# Designing an antibody Fv against a polyketide cyclase

The target was a polyketide cyclase from Pseudomonadota, possibly one domain of the protein.

Target sequence: MSKAYYSAVLNSPVDHVWNLIRDFNDYPKYIDGVSESRIEDDKRGDETGAVRRFCYGGTWIRQRLTTHSDDRHSFSYAGMDKFPYPMEAERVPAAIDYSGTLNLAPVTEGNLTFVEWFVEFDCPSEDVAPWHDLLMQLIPQWVGSLGRAAEAR

Starting design, numbered sequentially along each chain: VH: EVQLVESGGALVQPGRSLRLSCAASGFKVGYFDMHWVRQAPGKGLEWVSGIKAIGGKTGYADSVKGRFTISRDNAKNSLYLQVNSLRAEDTALYYCVKEKPKDPESNDPGKAFEYWGQGTLVTVSS VL: DIVMTQFPLSLPVTPGEPASISCRSSQSLLYSDGLNYLDWYLQKPGQSPQLLIYLASRRASGVPDRFSGSGSGTDFTLKISRVEAEDVGVYYCMQSLKGFTFGQGTRLEIK

Computed backbone of the complex, before any changes:
């Protein structure tokens, strides 16, 4: 329902960035703040339905891979549990149902990568603004971390 | 294995300043909520300060607010407490503390203090 | 400001016998999520505190099942079903609903 969207151009070729992110279990390799990750079922990290369990910023999170395409350089995921608001506040926003999508496209001039990362979420209307503000701080950090990880190779 | 090693405690006169350090190993200090807790000699435990992993928001006990500053250096994997305008009542063993991770699957909001260092002693005496 | 009060402050115990330590908060620690934000810590002689019980009743990893926590709201109890020599030390409760506040401690010692 509500959406937090961010896009950028990364200083790396699209196939290089895709190889870094295409395995759903590789989150710790490119996102600062993810301390560990494990696939909970017997699926591969490029197989739709795979569930990852990882720790981000001191919170355990489970997500299901809902779409995956090597041809489109794209994957989407859905949270299996509501994600709790990670910061203290006088009135703490309600935990959200959410999904995320990462899409890459080549920028042929310069052999670079266009990346977009967006999170769609559901919460009571009074909680939309604080969640949107938080996600608009986090998603750019995630994209920046990905860019740094891609350049380190 | 998680380890927390504090340093920087000393014997100082009132009004002086110290910088307490906590070197972490076995985890990245910037990825978890971290705290300082102190214990005056022969006394109980008092929470002093905390810093959030996400957003980096800090908090302080009223007794130290405006005098103490918590910070971290993720490159050095270290947590710090700058302690200024020290008073006799700040005399204590200062512990570095790692908060338990939150786990929504098990309905755990994660506020317990799961790992403690061995402490560094600050003595404020004229 | 939540005040945490422990009793007794000193608890001499015969080995093999049960022990019970009480903790009372000035405000309810039961939040709207149905959880009680109350932990128990043990500080053995010469050591740092260690987590025993969190959320009133959940044992931390590696804690023997002779330790149990119970209670809700403002009144909480830590029980040791059979005290052993290594259980000596000071026991602290802590609330984490509004900031972090410890009780004054209960010294458990062998008679």
């Amino acid at each position: 329902m509500s959406k937090a969207y961010y896009s950028a151009v990364l200083n790396s070729p699209v196939d290089h960035v895709w190889n870094l992110i295409r395995d759903f279990n590789d989150y710790p390799k490119y996102i600062d703040g993810v301390s560990e990750s494990r696939i909970e079922d017997d699926k591969r990290g490029d197989e739709t339905g795979a569930v990852r369990r990882f720790c981000y910023g001191g919170t355990w999170i489970r997500q299901r891979l809902t779409t995956h395409s090597d041809d489109r350089h794209s994957f989407s995921y859905a949270g299996m549990d509501k994600f709790p608001y990670p910061m203290e506040a006088e009135r703490v926003p309600a935990a959200i149902d959410y999904s995320g999508t990462l899409n890459l496209a080549p920028v042929t001039e310069g052999n670079l990568t266009f990346v977009e990362w967006f999170v769609e979420f559901d919460c009571p209307s009074e909680d939309v603004a604080p969640w949107h503000d938080l996600l608009m701080q986090l998603i750019p950090q995630w994209v920046g971390s990905l860019g740094r990880a891609a350049e380190a190779r | 294995e998680v380890q927390l090693v504090e340093s920087g405690g000393a014997l100082v006169q009132p009004g002086r300043s110290l910088r307490l350090s906590c070197a972490a190993s076995g985890f990245k200090v910037g990825y978890f909520d971290m705290h300082w807790v102190r214990q005056a000699p022969g006394k109980g435990l008092e929470w002093v300060s905390g810093i959030k992993a996400i957003g980096g928001k800090t908090g302080y006990a009223d007794s130290v607010k405006g005098r103490f500053t918590i910070s971290r250096d993720n490159a050095k994997n270290s947590l710090y407490l700058q302690v200024n305008s020290l008073r006799a009542e700040d005399t204590a063993l200062y512990y570095c503390v790692k908060e338990k991770p939150k786990d929504p699957e098990s309905n755990d909001p994660g506020k317990a203090f799961e790992y403690w260092g061995q402490g560094t002693l600050v003595t404020v005496s004229s | 400001d939540i005040v945490m009060t422990q009793f007794p402050l000193s608890l001499p115990v015969t080995p093999g016998e049960p022990a019970s330590i009480s903790c009372r908060s000035s405000q309810s620690l039961l939040y709207s999520d149905g959880l009680n934000y109350l932990d128990w810590y043990l500080q053995k002689p010469g050591q740092s505190p260690q987590l025993l019980i969190y959320l009133a009743s959940r044992r931390a990893s590696g804690v023997p099942d002779r330790f149990s926590g119970s209670g809700s709201g403002t009144d909480f109890t830590l029980k040791i079903s059979r005290v052993e020599a290594e259980d000596v030390g000071v026991y602290y409760c802590m609330q984490s609903l509004k900031g972090f506040t410890f009780g004054q401690g209960t010294r458990l010692e062998i008679k």

All structures and binding outcomes described here were predicted by a model, and none was measured experimentally.

## VH I54F

The mutation VH I54F, in CDR-H2, was predicted to destabilize the complex. Isoleucine had packed against target Y56, G57, P86 and L138, whereas phenylalanine reached only G57. VH Y31 also lost its packing on target D32, V34 and S35, and new contacts elsewhere did not make up the difference. A rigid ring probably fitted this site less well than an aliphatic chain. The starting design was kept.

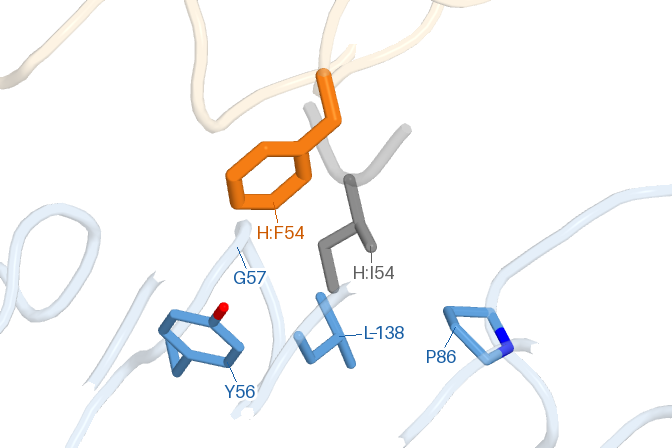
VH I54F with target Y56, G57, P86 and L138, showing the old side chain in gray, the new one in orange and target residues in blue. Throughout, dashed lines are the polar contacts of just the one model drawn; a bond that most other predictions lack is treated as absent in the text.

## VH P101A

VH P101A, in CDR-H3, ranked lower than the starting design. Proline had rested on target G58, while alanine only grazed target C55, G58 and W60, and VH Y31 lost touch with target V34. Proline may have helped both by filling space and by restraining the loop, so it stayed.

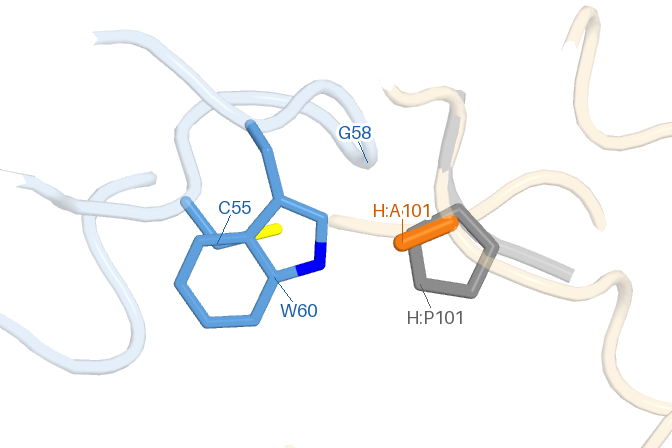
VH P101A with target C55, G58 and W60.

## VH P109L

Predicted binding improved with VH P109L, also in CDR-H3. This proline had made no steady contact with the target, and leucine just reached target P84. Leucine suits the nonpolar face of a proline ring, although so light a touch may not explain the whole gain. This candidate became the best design so far.

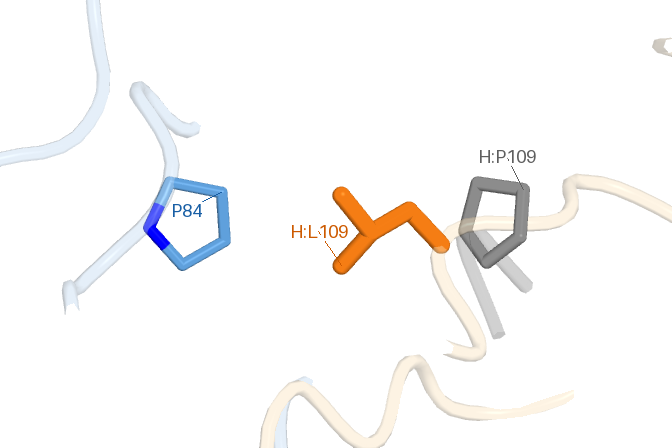
VH P109L with target P84.

## VH L109I

Changing the new leucine to its isomer, VH L109I, reduced predicted binding. The contact with target P84 disappeared, as did the packing of VH F32 on target C55. Isoleucine branches closer to the backbone, which may have kept its bulk from reaching P84. Leucine was retained.

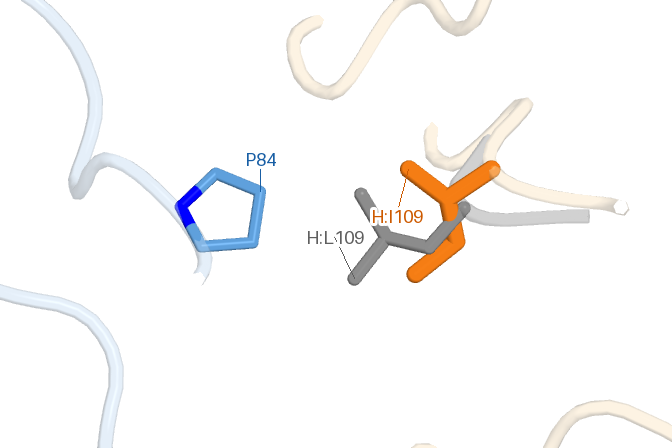
VH L109I with target P84.

## VH P104I

The candidate with VH P104I, in CDR-H3, outperformed the best design so far in silico. Isoleucine kept proline's packing on target T59 and P84, added D81 and F83, and formed a backbone-to-backbone hydrogen bond with target W60. Proline lacks a backbone NH, so replacing it plausibly supplied a hydrogen-bond donor as well as broader packing.

Elsewhere, VL Y31 gained contact with target V92, while VH F32 lost target C55 and VH I54 lost target P86. The mutation was carried forward.

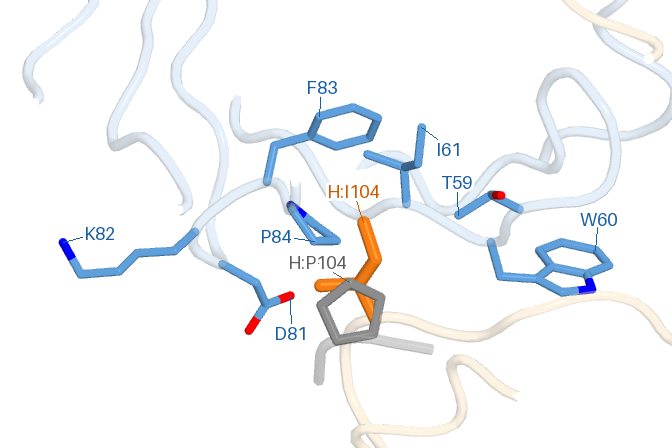
VH P104I with target T59, W60, D81, F83 and P84.

## VH Y31W

VH Y31W, in CDR-H1, left predicted binding essentially unchanged. Tyrosine had lain along target D32, G33, V34 and S35, whereas tryptophan touched only G33 and S35. Both made a backbone hydrogen bond with target G58, suggesting that the main chain mattered more here than the extent of ring packing. Tyrosine remained.

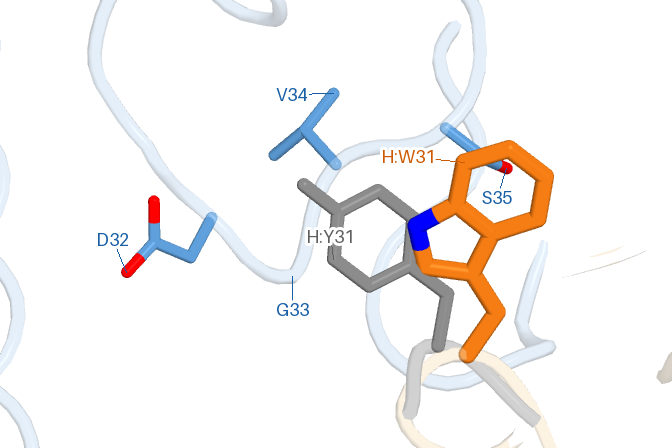
VH Y31W with target D32, G33, V34 and S35.

## VH Y31D, G55L and E99Q

Together, VH Y31D, G55L and E99Q were predicted to stabilize the complex. VH D31 gave up tyrosine's packing on target D32 and V34 but kept G33, S35 and the backbone bond to G58, and it added a hydrogen bond to the G33 backbone. In CDR-H2, VH G55 had made no steady contact, whereas leucine packed on Q137 and L138 in a target helix. VH position 99, in CDR-H3, lost a negative charge and had no stable target contact before or after.

The new helix packing was an attractive explanation, but this candidate alone could not apportion the credit. All three mutations entered the best design so far.

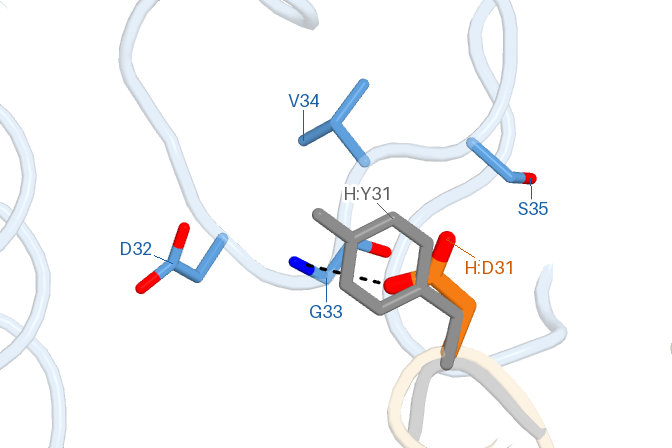
VH Y31D with target D32, G33, V34 and S35.

## VH D103E

Lengthening a CDR-H3 acid with VH D103E made no appreciable difference to the ranking. Like aspartate, glutamate formed a salt bridge with target R53 and packed on target W60. The site apparently accepted a carboxylate at either length, and aspartate was kept.

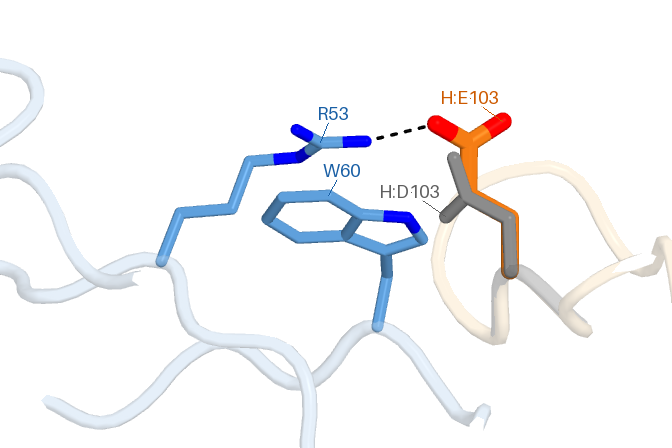
VH D103E with target R53 and W60.

## VH D31Y

The reversion VH D31Y performed about as well in silico as the best design so far. Tyrosine recovered its packing on target D32 and V34 and retained the hydrogen bonds to the G33 and G58 backbones. VH I54 also picked up target G33.

Because aspartate and tyrosine were interchangeable in this background, the earlier triple mutation probably owed its gain to VH G55L, VH E99Q or both. VH D31 stayed in place.

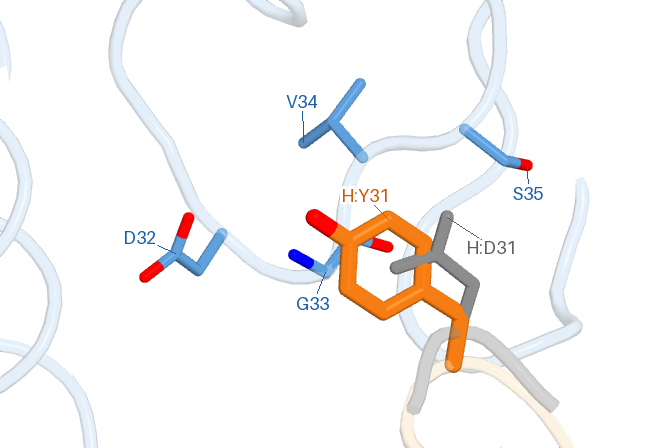
VH D31Y with target D32, G33, V34 and S35.

## VH L55Y, P101H and E105D

The combination of VH L55Y, P101H and E105D ranked far lower. VH Y55 kept leucine's contacts with target Q137 and L138, added M87 and L134, and hydrogen-bonded to the L134 backbone. VH H101 packed on target W60, where proline had brushed both G58 and W60. VH F32 lost target S35.

In CDR-H3, VH E105 had formed salt bridges with target R53 and R62, despite lying near the like-charged target E40. The shorter aspartate kept only the R62 bridge and sat near another acid, target D81. Losing a salt bridge and a loop-restraining proline could have outweighed the tyrosine's added contacts, but no mutation was tested separately. None was adopted.

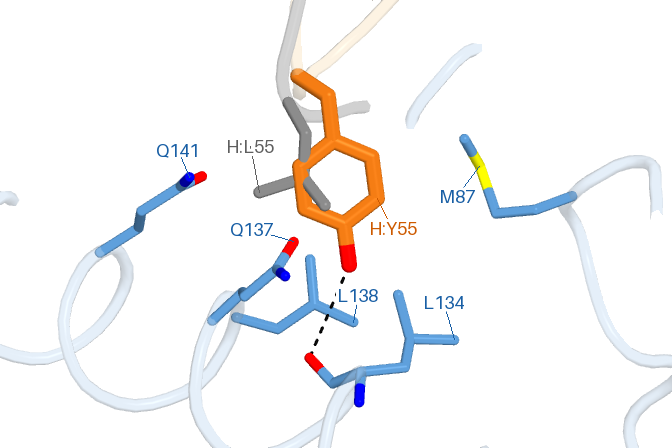
VH L55Y with target M87, L134, Q137 and L138.

## VH D31S, VH I104Y and VL Y31W

Predicted binding fell sharply with VH D31S, VH I104Y and VL Y31W. VH S31 preserved the hydrogen bonds to target G33 and G58 and made one to S35 in place of packing. VH Y104 still touched target D81 and P84, but traded T59 and F83 for K82 and A95 and lost the backbone bond with W60. In CDR-L1, VL W31 lost tyrosine's faint contact with target V92.

Neighbors shifted too: VH L109 left target P84, and VH F32 exchanged target S35 and G58 for C55, while VH K28 gained target V34 and S35. A bulky ring at VH 104 may have displaced CDR-H3, though the three effects could not be separated. The candidate was set aside.

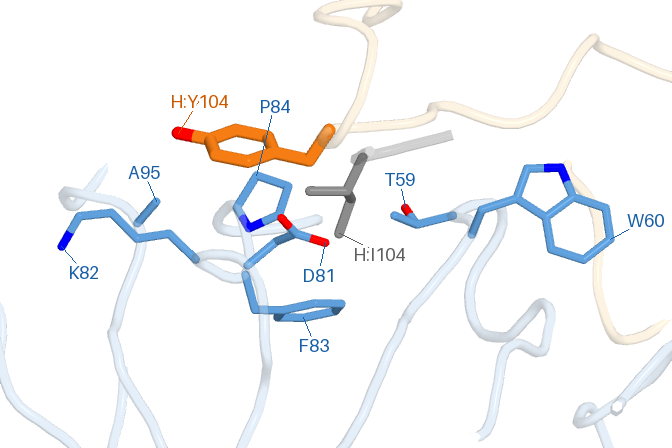
VH I104Y with target T59, W60, D81, K82, F83, P84 and A95.

## VH I54L

With VH I54L, predicted binding held steady. By this stage isoleucine packed on target Y56, P86 and M87, and leucine touched the same residues. This largely nonpolar patch seemed indifferent to where the aliphatic chain branched. Isoleucine was retained.

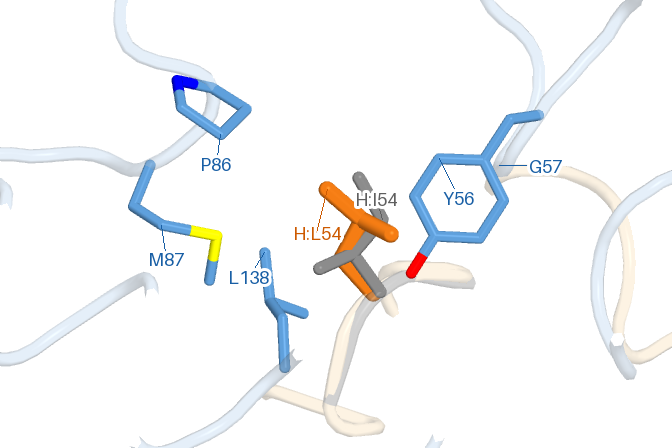
VH I54L with target Y56, P86 and M87.

## VH I54K

VH I54K underperformed by a wide margin in silico. Lysine kept target Y56 but left P86 and M87 for D32 and G33. Nearby, VH K52 lost its hydrogen bond to the target P86 backbone and its packing on M87, and VH L55 lost target Q137. VH F32 gained target C55.

The charged side chain probably avoided the nonpolar patch and unsettled the rest of CDR-H2. Taken with the phenylalanine and leucine results, this pointed to a preference for a medium-sized aliphatic residue. VH I54 stayed.

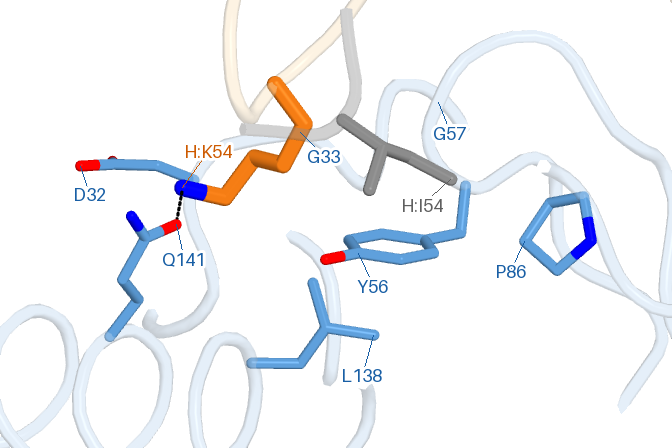
VH I54K with target D32, G33, Y56 and P86.

## VH I104V

The smaller side chain of VH I104V gave a similar ranking. Valine lost isoleucine's packing on target T59 and F83 but kept D81, P84 and the backbone bond with W60. That bond was present with isoleucine and valine and absent with proline and tyrosine, so it may have mattered more than the extra packing. Isoleucine was kept.

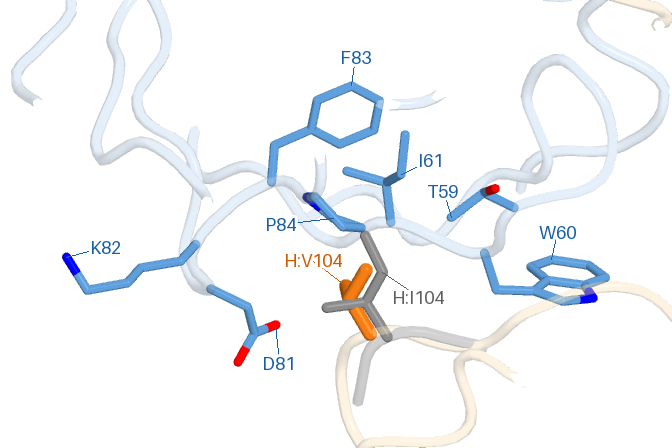
VH I104V with target T59, W60, D81, F83 and P84.

## VH K57Y

VH K57Y, in CDR-H2, was predicted neither to stabilize nor to destabilize the complex appreciably. Both residues packed on target M87, and tyrosine added a hydrogen bond to target Q137. That bond may merely have replaced similar ones with water. Lysine remained.

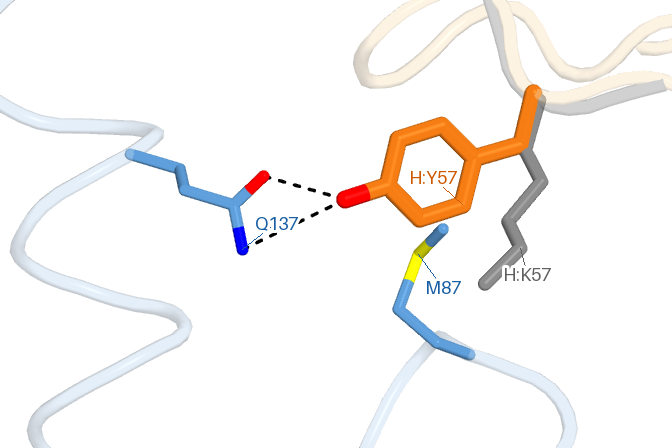
VH K57Y with target M87 and Q137.

## The best design overall

The best design carried VH Y31D, G55L, E99Q, P104I and P109L, with VL unchanged. It ranked far higher than the starting design, and its interface was predicted with confidence.

Its sequence was: VH: EVQLVESGGALVQPGRSLRLSCAASGFKVGDFDMHWVRQAPGKGLEWVSGIKAILGKTGYADSVKGRFTISRDNAKNSLYLQVNSLRAEDTALYYCVKQKPKDIESNDLGKAFEYWGQGTLVTVSS VL: DIVMTQFPLSLPVTPGEPASISCRSSQSLLYSDGLNYLDWYLQKPGQSPQLLIYLASRRASGVPDRFSGSGSGTDFTLKISRVEAEDVGVYYCMQSLKGFTFGQGTRLEIK

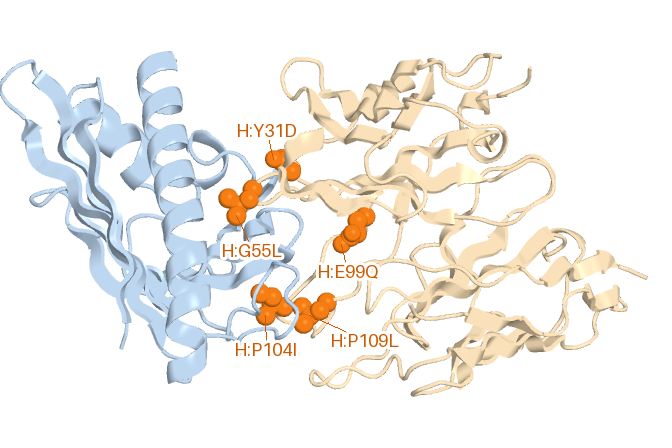
The whole final complex, with the target in pale blue, the binder in pale orange and side chains that differ from the start as orange spheres.

## What the predictions favored

VH carried the modelled interface. In CDR-H3, the predictions favored backbone hydrogen bonds from VH K102 to target G58 and W60, and from VH 104 to W60. Isoleucine or valine suited VH 104, and leucine suited VH 109, both beside target P84. The best design also paired charges: an acid of either length at VH 103 with target R53, VH E105 with target R53 and R62, and VH K111 with target E88.

In CDR-H2, the predictions favored isoleucine or leucine at VH 54, against target Y56, P86 and M87. VH K52 bonded to the P86 backbone, and VH L55 packed on the target helix, although its benefit was never separated from that of VH Q99. VH 31 accepted aspartate, tyrosine or tryptophan, each keeping the backbone bond to target G58, and VH 57 accepted lysine or tyrosine.

The predictions argued against lysine or phenylalanine at VH 54, alanine at VH 101, proline at VH 104, and proline or isoleucine at VH 109. Tyrosine at VH 104 and aspartate at VH 105 were also suspect, though each appeared only alongside other mutations.